# Replacements in a minibinder against a lytic murein transglycosylase

The surface covered by the binder was a mostly helical patch, with adjoining loops, on a soluble lytic murein transglycosylase from Sphingomonadales (the sequence may represent a single domain). Aromatic and small aliphatic side chains lay there among several positively charged ones. Every structure and every conclusion about binding below came from computational prediction, not from measurement.

Target sequence: MAVAWIADRRRACLVPLLLMLLSWCEPASAARPPEPEVARCIRQAARGQLWLEKTLWGLRDQEAGWIGAEILNKDGSHDLGALQINSWWVPRIAALLSRREGDIRRWLQFDPCFNAEVARWIFLDALKMSGNYWKAVGIYHSPNGIRQRRYAALVAVHLQRRFGTDVFGRRAVTLARPVP

Starting binder, 94 residues: DDDLDLDKEFEKYVNLFEGYVSTGNKEKFTKLLDYLSKNMSKEQFKLIIYEFFLVIFENLDPEDFMEFFSDFEDALANGTKEDMIEFFEKFAFQ

Predicted complex (target, then binder):
Amino acid sequence: MAVAWIADRRRACLVPLLLMLLSWCEPASAARPPEPEVARCIRQAARGQLWLEKTLWGLRDQEAGWIGAEILNKDGSHDLGALQINSWWVPRIAALLSRREGDIRRWLQFDPCFNAEVARWIFLDALKMSGNYWKAVGIYHSPNGIRQRRYAALVAVHLQRRFGTDVFGRRAVTLARPVP
Amino acid sequence: DDDLDLDKEFEKYVNLFEGYVSTGNKEKFTKLLDYLSKNMSKEQFKLIIYEFFLVIFENLDPEDFMEFFSDFEDALANGTKEDMIEFFEKFAFQ
């Protein structure tokens, strides 16, 4: 009787140890949930366009950033804040807005509404340039065409998991009643 | 370099799939699918299929793509690599 009870305790103790080891190897996608302020800022950046709000959520989920994030890339650039805006944009936005680069960088890193507005602008510019939604999603991430398709596929997974087919609203409306 | 090597590898397989479909070469298509199913994780195999979908559905409205994509994910939520192969072959050659 006592030997069987001891063996059971040893096996039960091994399970907690394995869980502790698994917590040490957490995937990057679980690093930080989005803060409530990020949600508000995404909604504000979308300006009442539900498809764009949902798109920004797909981008945010794939980037998995947070307020204050500064993640080093292999080329020496950094990805900044909640939607992971690349620091390549800092001098360009600074010139466009007639602002100091240090201010733009700080706002991209720490101001989730400024970050979301810039993400919106980058995506809409990519959409205008490409004329294609999924290409625009890919361009948001990289100028490299091969990486663009993989990124777009990953974003599509995030969109499907959050919203199913209800990203654009057009399919449901088309089946029941077309609306422009 | 490791990410770049993976990028080039995926591009190669997507191009092979396109070529086999365009020439009706179901035998080589199936052999490539069998090879990838044995040599890649389930997640990597899904991603190659998704990238192929983005290539062949380039001109599809994004809403119609999302419906197709959602049907594929739902069909394979609890599916195996064999389920993915069956779906992909049926789709590619109808």
């Amino acid at each position: 009787m006592a030997v069987a009870w001891i063996a059971d305790r040893r096996r039960a103790c091994l399970v907690p140890l394995l869980l502790m080891l698994l917590s040490w190897c957490e995937p990057a996608s679980a690093a930080r949930p989005p803060e409530p302020e990020v949600a508000r800022c995404i909604r504000q950046a979308a300006r009442g366009q539900l498809w764009l709000e949902k798109t920004l959520w797909g981008l945010r989920d794939q980037e998995a950033g947070w307020i204050g994030a500064e993640i080093l890339n292999k080329d020496g650039s950094h990805d900044l804040g909640a939607l992971q805006i690349n620091s390549w944009w800092v001098p360009r936005i600074a010139a466009l807005l007639s602002r100091r680069e240090g201010d733009i960088r700080r706002w991209l890193q720490f101001d989730p509404c400024f970050n979301a507005e810039v993400a919106r602008w980058i995506f809409l510019d990519a959409l205008k340039m490409s004329g294609n939604y999924w290409k625009a999603v890919g361009i948001y991430h990289s100028p490299n065409g091969i990486r663009q398709r993989r990124y777009a596929a990953l974003v599509a997974v995030h969109l499907q998991r959050r919203f199913g087919t209800d990203v654009f609203g057009r399919r449901a409306v088309t089946l029941a009643r077309p609306v422009p | 370099d490791d990410d770049l090597d993976l990028d080039k590898e995926f591009e190669k397989y997507v191009n092979l799939f396109e070529g086999y479909v365009s020439t009706g070469n179901k035998e080589k298509f199936t052999k490539l699918l069998d090879y990838l199913s044995k040599n890649m994780s389930k997640e990597q195999f899904k991603l190659i299929i998704y990238e192929f979908f983005l290539v062949i559905f380039e001109n599809l409205d994004p809403e119609d793509f999302m419906e197709f994509f959602s049907d594929f994910e739902d069909a394979l939520a609890n599916g195996t690599k064999e389920d993915m192969i069956e779906f992909f072959e049926k789709f590619a050659f109808q």

In the starting model, binder helix 1 lay against target I146, R147 and R150. Helix 3 ran along target R149 to V157, the following loop reached N132 and K135, and helix 4 covered Y133, W134 and residues from A156 to R170. Each step made one or more replacements in the running best, initially this design, and was compared with it.

## Step 1: P62L

The P62L variant showed greatly reduced predicted binding to the target. Binder P62, at the start of helix 4, had rested against target Y133 and F168, whereas the variant could not be placed reliably. Proline is compact and suits the first turn of a helix, so leucine may have disturbed either the backbone or the fit against these rings.

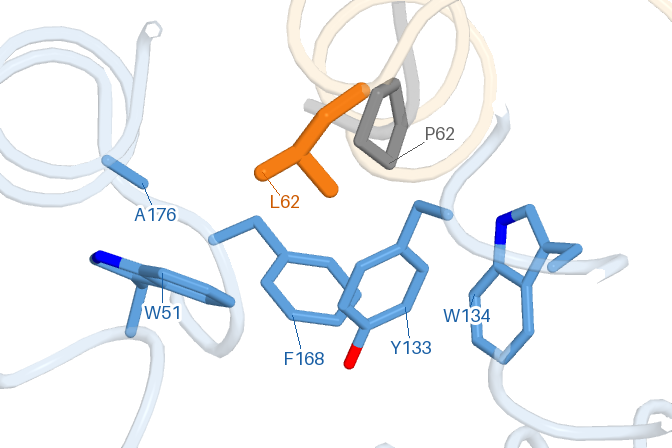
P62L near target Y133, W134 and F168, with the old side chain in gray, the new one in orange and target residues in blue. In every panel, a dashed line is a polar contact in that particular model; the discussion ignores those that don't recur across predictions.

## Step 2: D1E, L47P and F65M

This triple mutant should bind the target less avidly than the running best. Binder D1, at the N-terminus, had only grazed target K74, while L47 in helix 3 had met L154 and F65 in helix 4 had met W134. No dependable complex emerged. Proline can disrupt a helix and methionine gave up an aromatic contact, but neither effect was isolated.

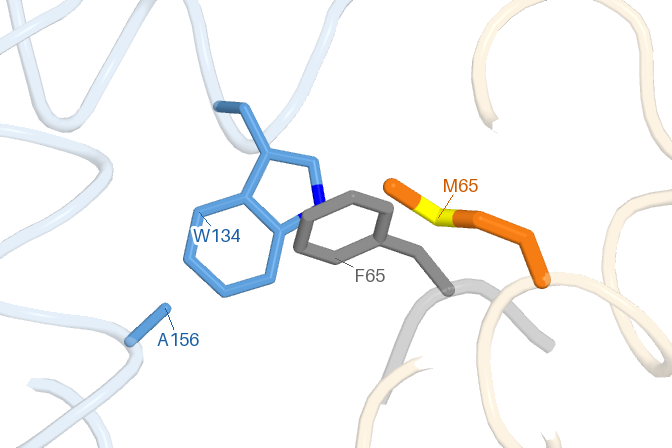
F65M beside target W134 and A156, with the variant laid onto the earlier design's pose.

## Step 3: L54G

It seemed that L54G, when placed in the running best, was strongly unfavorable to predicted binding. Binder L54 had extended from helix 3 toward target W134, R149, A152 and A153, and the variant's position on the target was uncertain. Glycine probably left this hydrophobic site empty and may also have loosened the helix.

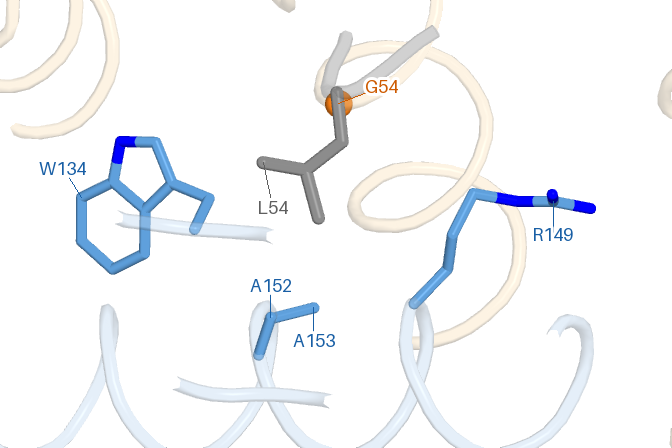
L54G among target W134, R149, A152 and A153, with the variant laid onto the earlier design's pose.

## Step 4: K46W

The K46W variant showed a large drop in predicted binding. Binder K46, in helix 3, had sat close to the like charge of target R161, yet removing that apparent repulsion gave no trustworthy binding mode. The contacts did not explain this, although tryptophan may have been too bulky.

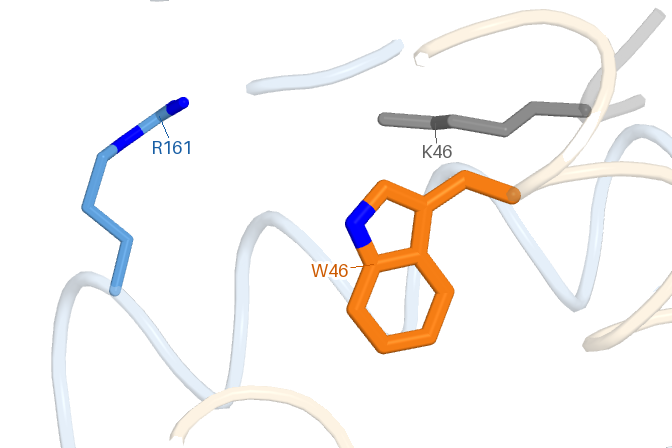
K46W near target R161.

## Step 5: E63L, D64Q and E67I

The mutant carrying these helix 4 replacements should bind less avidly than the running best. Binder E63 had touched target F168 and formed a salt bridge with R170, E67 had touched T165, and D64 had no consistent partner. The variant was not docked with confidence. Stripping negative charge beside a basic target loop may have been costly, though the separate contributions were unknown.

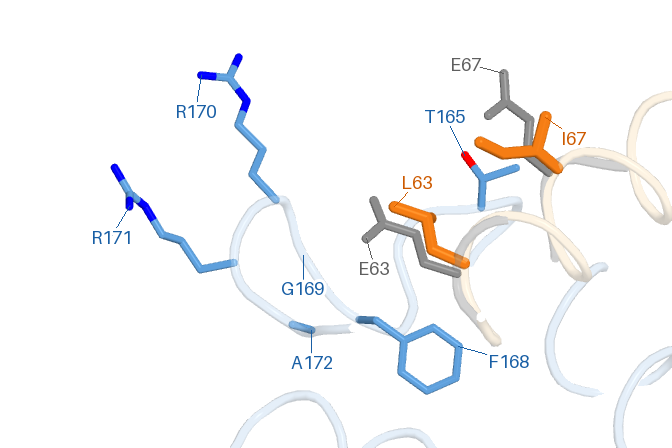
E63L and E67I near target T165, F168 and R170.

## Step 6: E51L

In the running best, E51L appeared highly unfavorable to predicted binding. Binder E51, in helix 3, had lain against target R149 and R150 and paired with the charge of R150. With leucine, no reliable arrangement was found. The salt bridge may have mattered in this design, or leucine's shape may have fitted poorly beside the arginines.

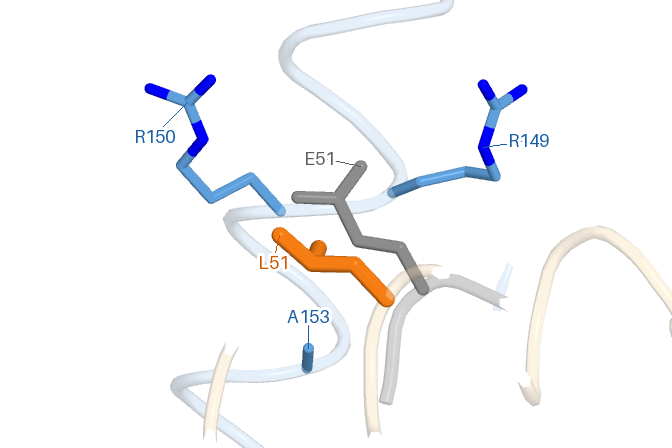
E51L near target R149, R150 and A153, with the variant laid onto the earlier design's pose.

## Step 7: E51D

The E51D variant showed sharply reduced predicted binding, with no well-defined complex. Aspartate kept the charge of binder E51, but it is shorter and less suited to helices, and perhaps could not reproduce the contacts with target R149 and R150. Negative charge alone was evidently insufficient here.

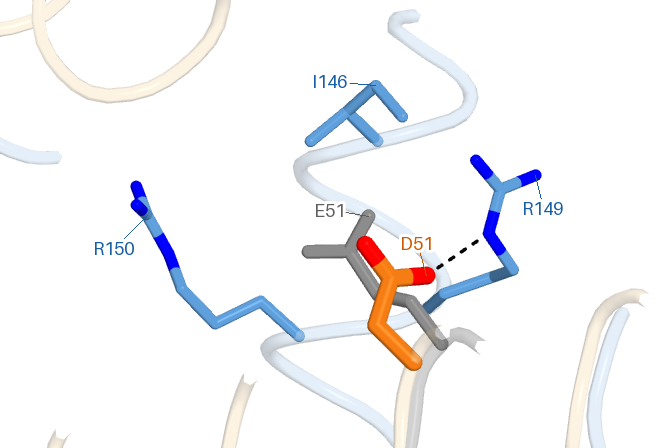
E51D near target I146, R149 and R150.

## Step 8: Y50V

The Y50V mutant should bind the target far more avidly than the running best. Binder Y50, in helix 3, had covered target A153 and V157, while valine touched only A153. Binder D7 also lost its salt bridge to target R147, and binder L54 and V55 lost contact with R149. These losses did not account for the gain, but a smaller side chain may have let the helix settle more comfortably against the target. Y50V was carried forward as the new running best.

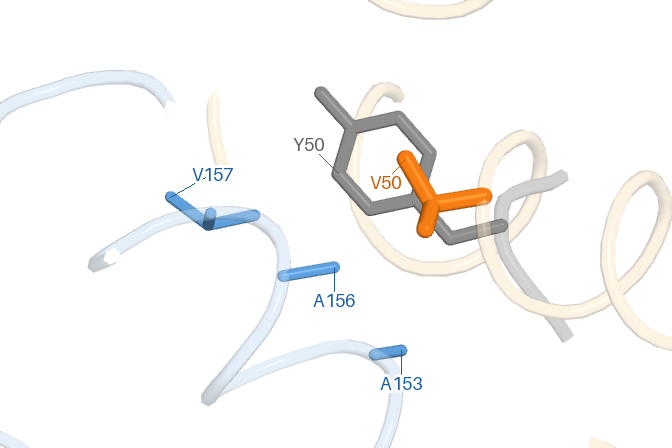
Y50V facing target A153, A156 and V157.

## Step 9: D2S, E43Q and L47Y

Together, these replacements seemed very unfavorable to predicted binding. In the running best, binder E43 in helix 3 formed a salt bridge with target R161, and L47 contacted L154. The variant bound in a different orientation, with Q43 lacking a steady partner and Y47 only brushing target L14. Position 2, in helix 1, made no lasting contact in either design. Either the lost charge pair or the bulkier ring could have displaced the binder.

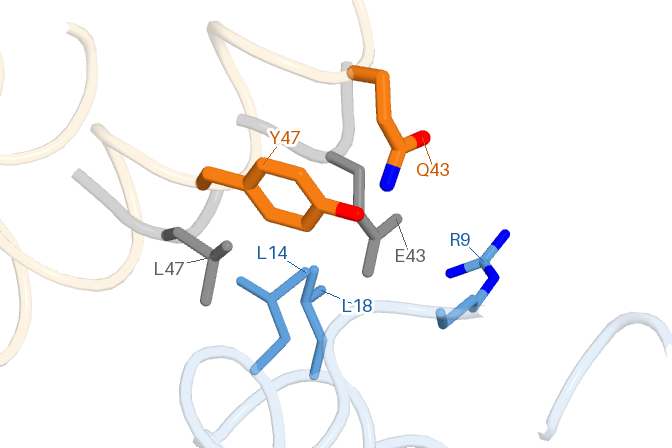
L47Y and E43Q with target R9, L14 and L18, and the old binder laid onto the new pose.

## Step 10: P62L

The P62L variant, now containing V50, showed much weaker predicted binding. Binder P62 had still rested against target Y133 and F168, and leucine again left the complex unresolved. Agreement across both backgrounds suggested a local preference for proline at the start of helix 4.

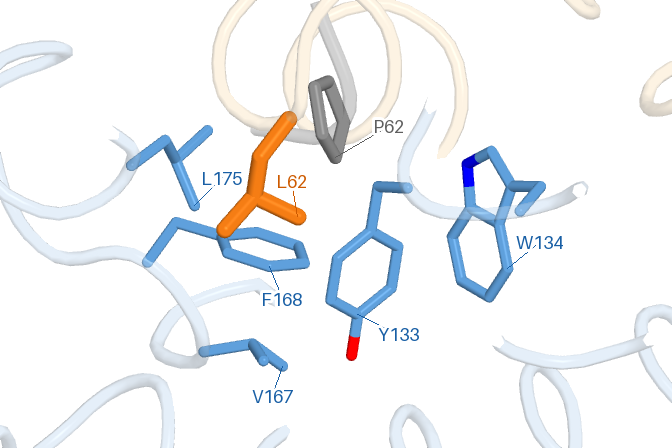
P62L near target Y133, W134 and F168, with the variant laid onto the earlier design's pose.

## Step 11: F57L

The F57L mutant should bind less avidly than the running best. Neither residue at this helix 3 position touched the target consistently, yet the binder shifted. Binder D7 regained its salt bridge with target R147, and L54 and V55 again met R149. Meanwhile, binder F10 left target R150, and E43 and K46 moved away from R161. The effect was presumably indirect, perhaps through packing within the binder.

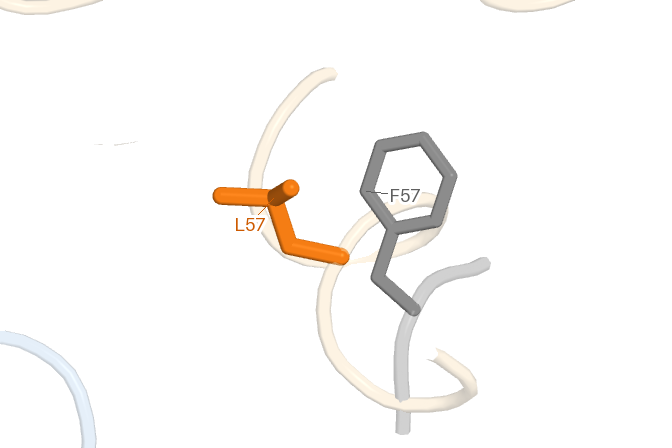
F57L, with the old binder laid onto the new pose and no target residue close enough to be drawn.

## Step 12: D7E, E63W and F69V

Placed in the running best, this combination appeared strongly unfavorable to predicted binding. The binder shifted, and in helix 1 the salt bridge from D7 to target R150 gave way to glancing contacts of E7 with R147 and R150. In helix 4, W63 extended the contact of E63 with target F168 to R170 and R171. V69 retained target Q160 but lost A156 and V157, which F69 had covered. The tryptophan's wider reach apparently did not offset the other changes.

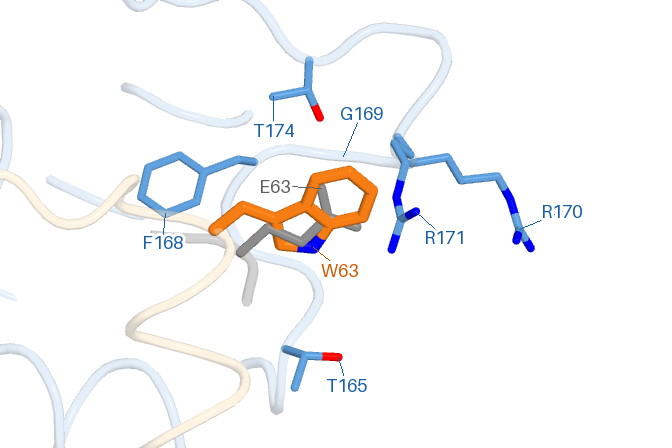
E63W near target F168, R170 and R171.

## Step 13: E11K, E43D and L47N

This variant showed a steep decline in predicted binding and could not be positioned with confidence. Binder E11, in helix 1, had touched target I146 and paired with R149, E43 had paired with R161, and L47 had met L154. Charge reversal, a shorter acid and a polar group at a hydrophobic contact were all plausible causes.

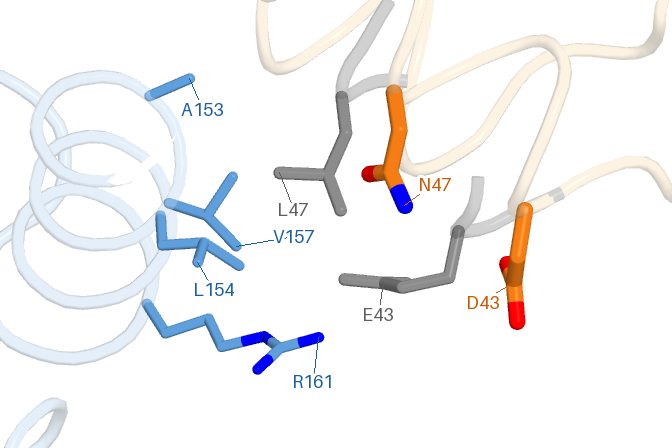
L47N and E43D near target L154, V157 and R161, with the variant laid onto the earlier design's pose.

## Step 14: F69T

The F69T mutant should bind far less avidly than the running best. The ring of binder F69 had spanned target A156, V157 and Q160, and threonine yielded no credible complex. Together with the contacts lost by V69 in step 12, this suggested that short, branched side chains could not cover this largely nonpolar stretch.

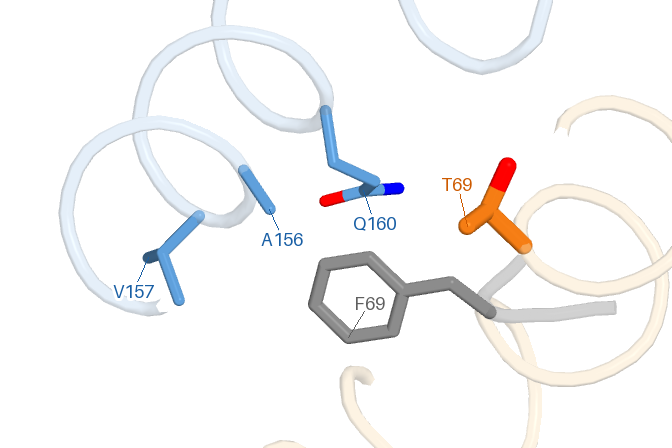
F69T facing target A156, V157 and Q160, with the variant laid onto the earlier design's pose.

## Step 15: E58Q

It seemed that E58Q was highly unfavorable to predicted binding. Binder E58, in the loop after helix 3, had made a backbone hydrogen bond to target N132 and lain against K135 in a salt bridge. The variant's placement was uncertain. Because glutamine is nearly the same size, the missing charge was the likeliest cause.

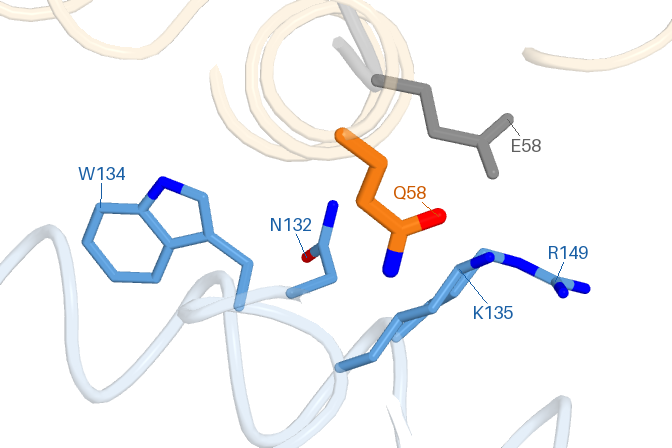
E58Q near target N132, W134 and K135, with the variant laid onto the earlier design's pose.

## Step 16: E51V, F53L and S70D

This variant showed improved predicted binding to the target. Binder E51, which in the running best touched R149 without pairing with R150, became a valine contacting target R149 and A153. In helix 4, S70 had only skimmed target Q160, G164 and T165, whereas D70 hydrogen-bonded to Q160 and rested against T165. Position 53, in helix 3, had no steady target contact before or after. The binder shifted, bringing its D7, L47 and V55 against target R147, R150 and R149, respectively.

With the salt bridge already absent, removing E51 may have cost less than in steps 6 and 7. No single replacement could be credited, and all three were carried forward.

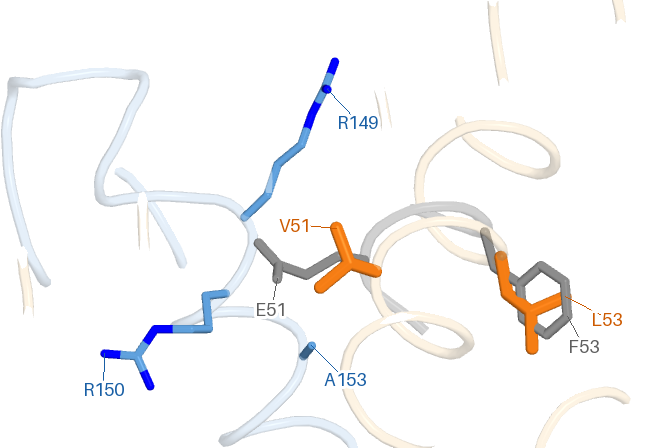
E51V and F53L with target R149, R150 and A153, and the old binder laid onto the new pose.

## The resulting design

The best design overall carried Y50V, E51V, F53L and S70D. It was predicted to bind far better than the starting design, with a confidently modelled interface.

Final sequence: DDDLDLDKEFEKYVNLFEGYVSTGNKEKFTKLLDYLSKNMSKEQFKLIIVVFLLVIFENLDPEDFMEFFDDFEDALANGTKEDMIEFFEKFAFQ

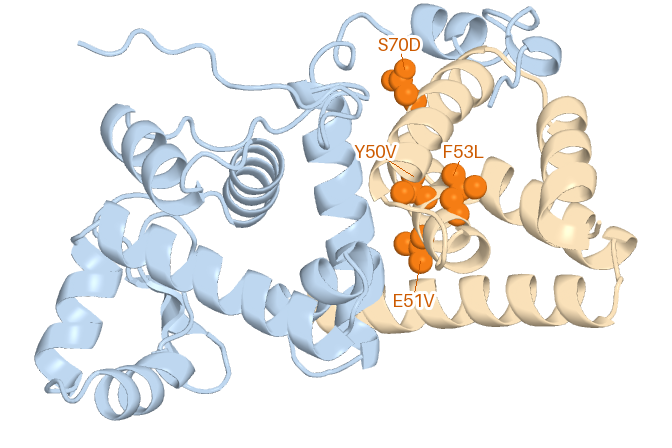
The whole final complex, with the target in pale blue, the binder in pale orange and side chains differing from the start as orange spheres.

## What the predictions favored on this target

The predictions favored a hydrophobic center with side chains sized to the surface: binder V50 against target A153, L54 against W134, A152 and A153, F69 across A156, V157 and Q160, and P62 beside Y133 and F168. Binder L47, F65 and M66 completed this center, although none was tested alone.

Around it, acidic residues complemented the target's positive charges. The clearest case was binder E58 with target K135, while D3 and D7 paired with R150 and E11 with R149. Binder V51 against target R149 and A153, and D70 hydrogen-bonded to Q160, were supported only in combination with each other and L53.

The predictions disfavored tyrosine at binder position 50 relative to valine, as well as glycine at 54, threonine at 69, leucine at 62, glutamine at 58 and tryptophan at 46. Leucine and aspartate at 51 fared poorly in the starting background, and leucine at 57 lowered predicted binding despite making no steady contact with the target.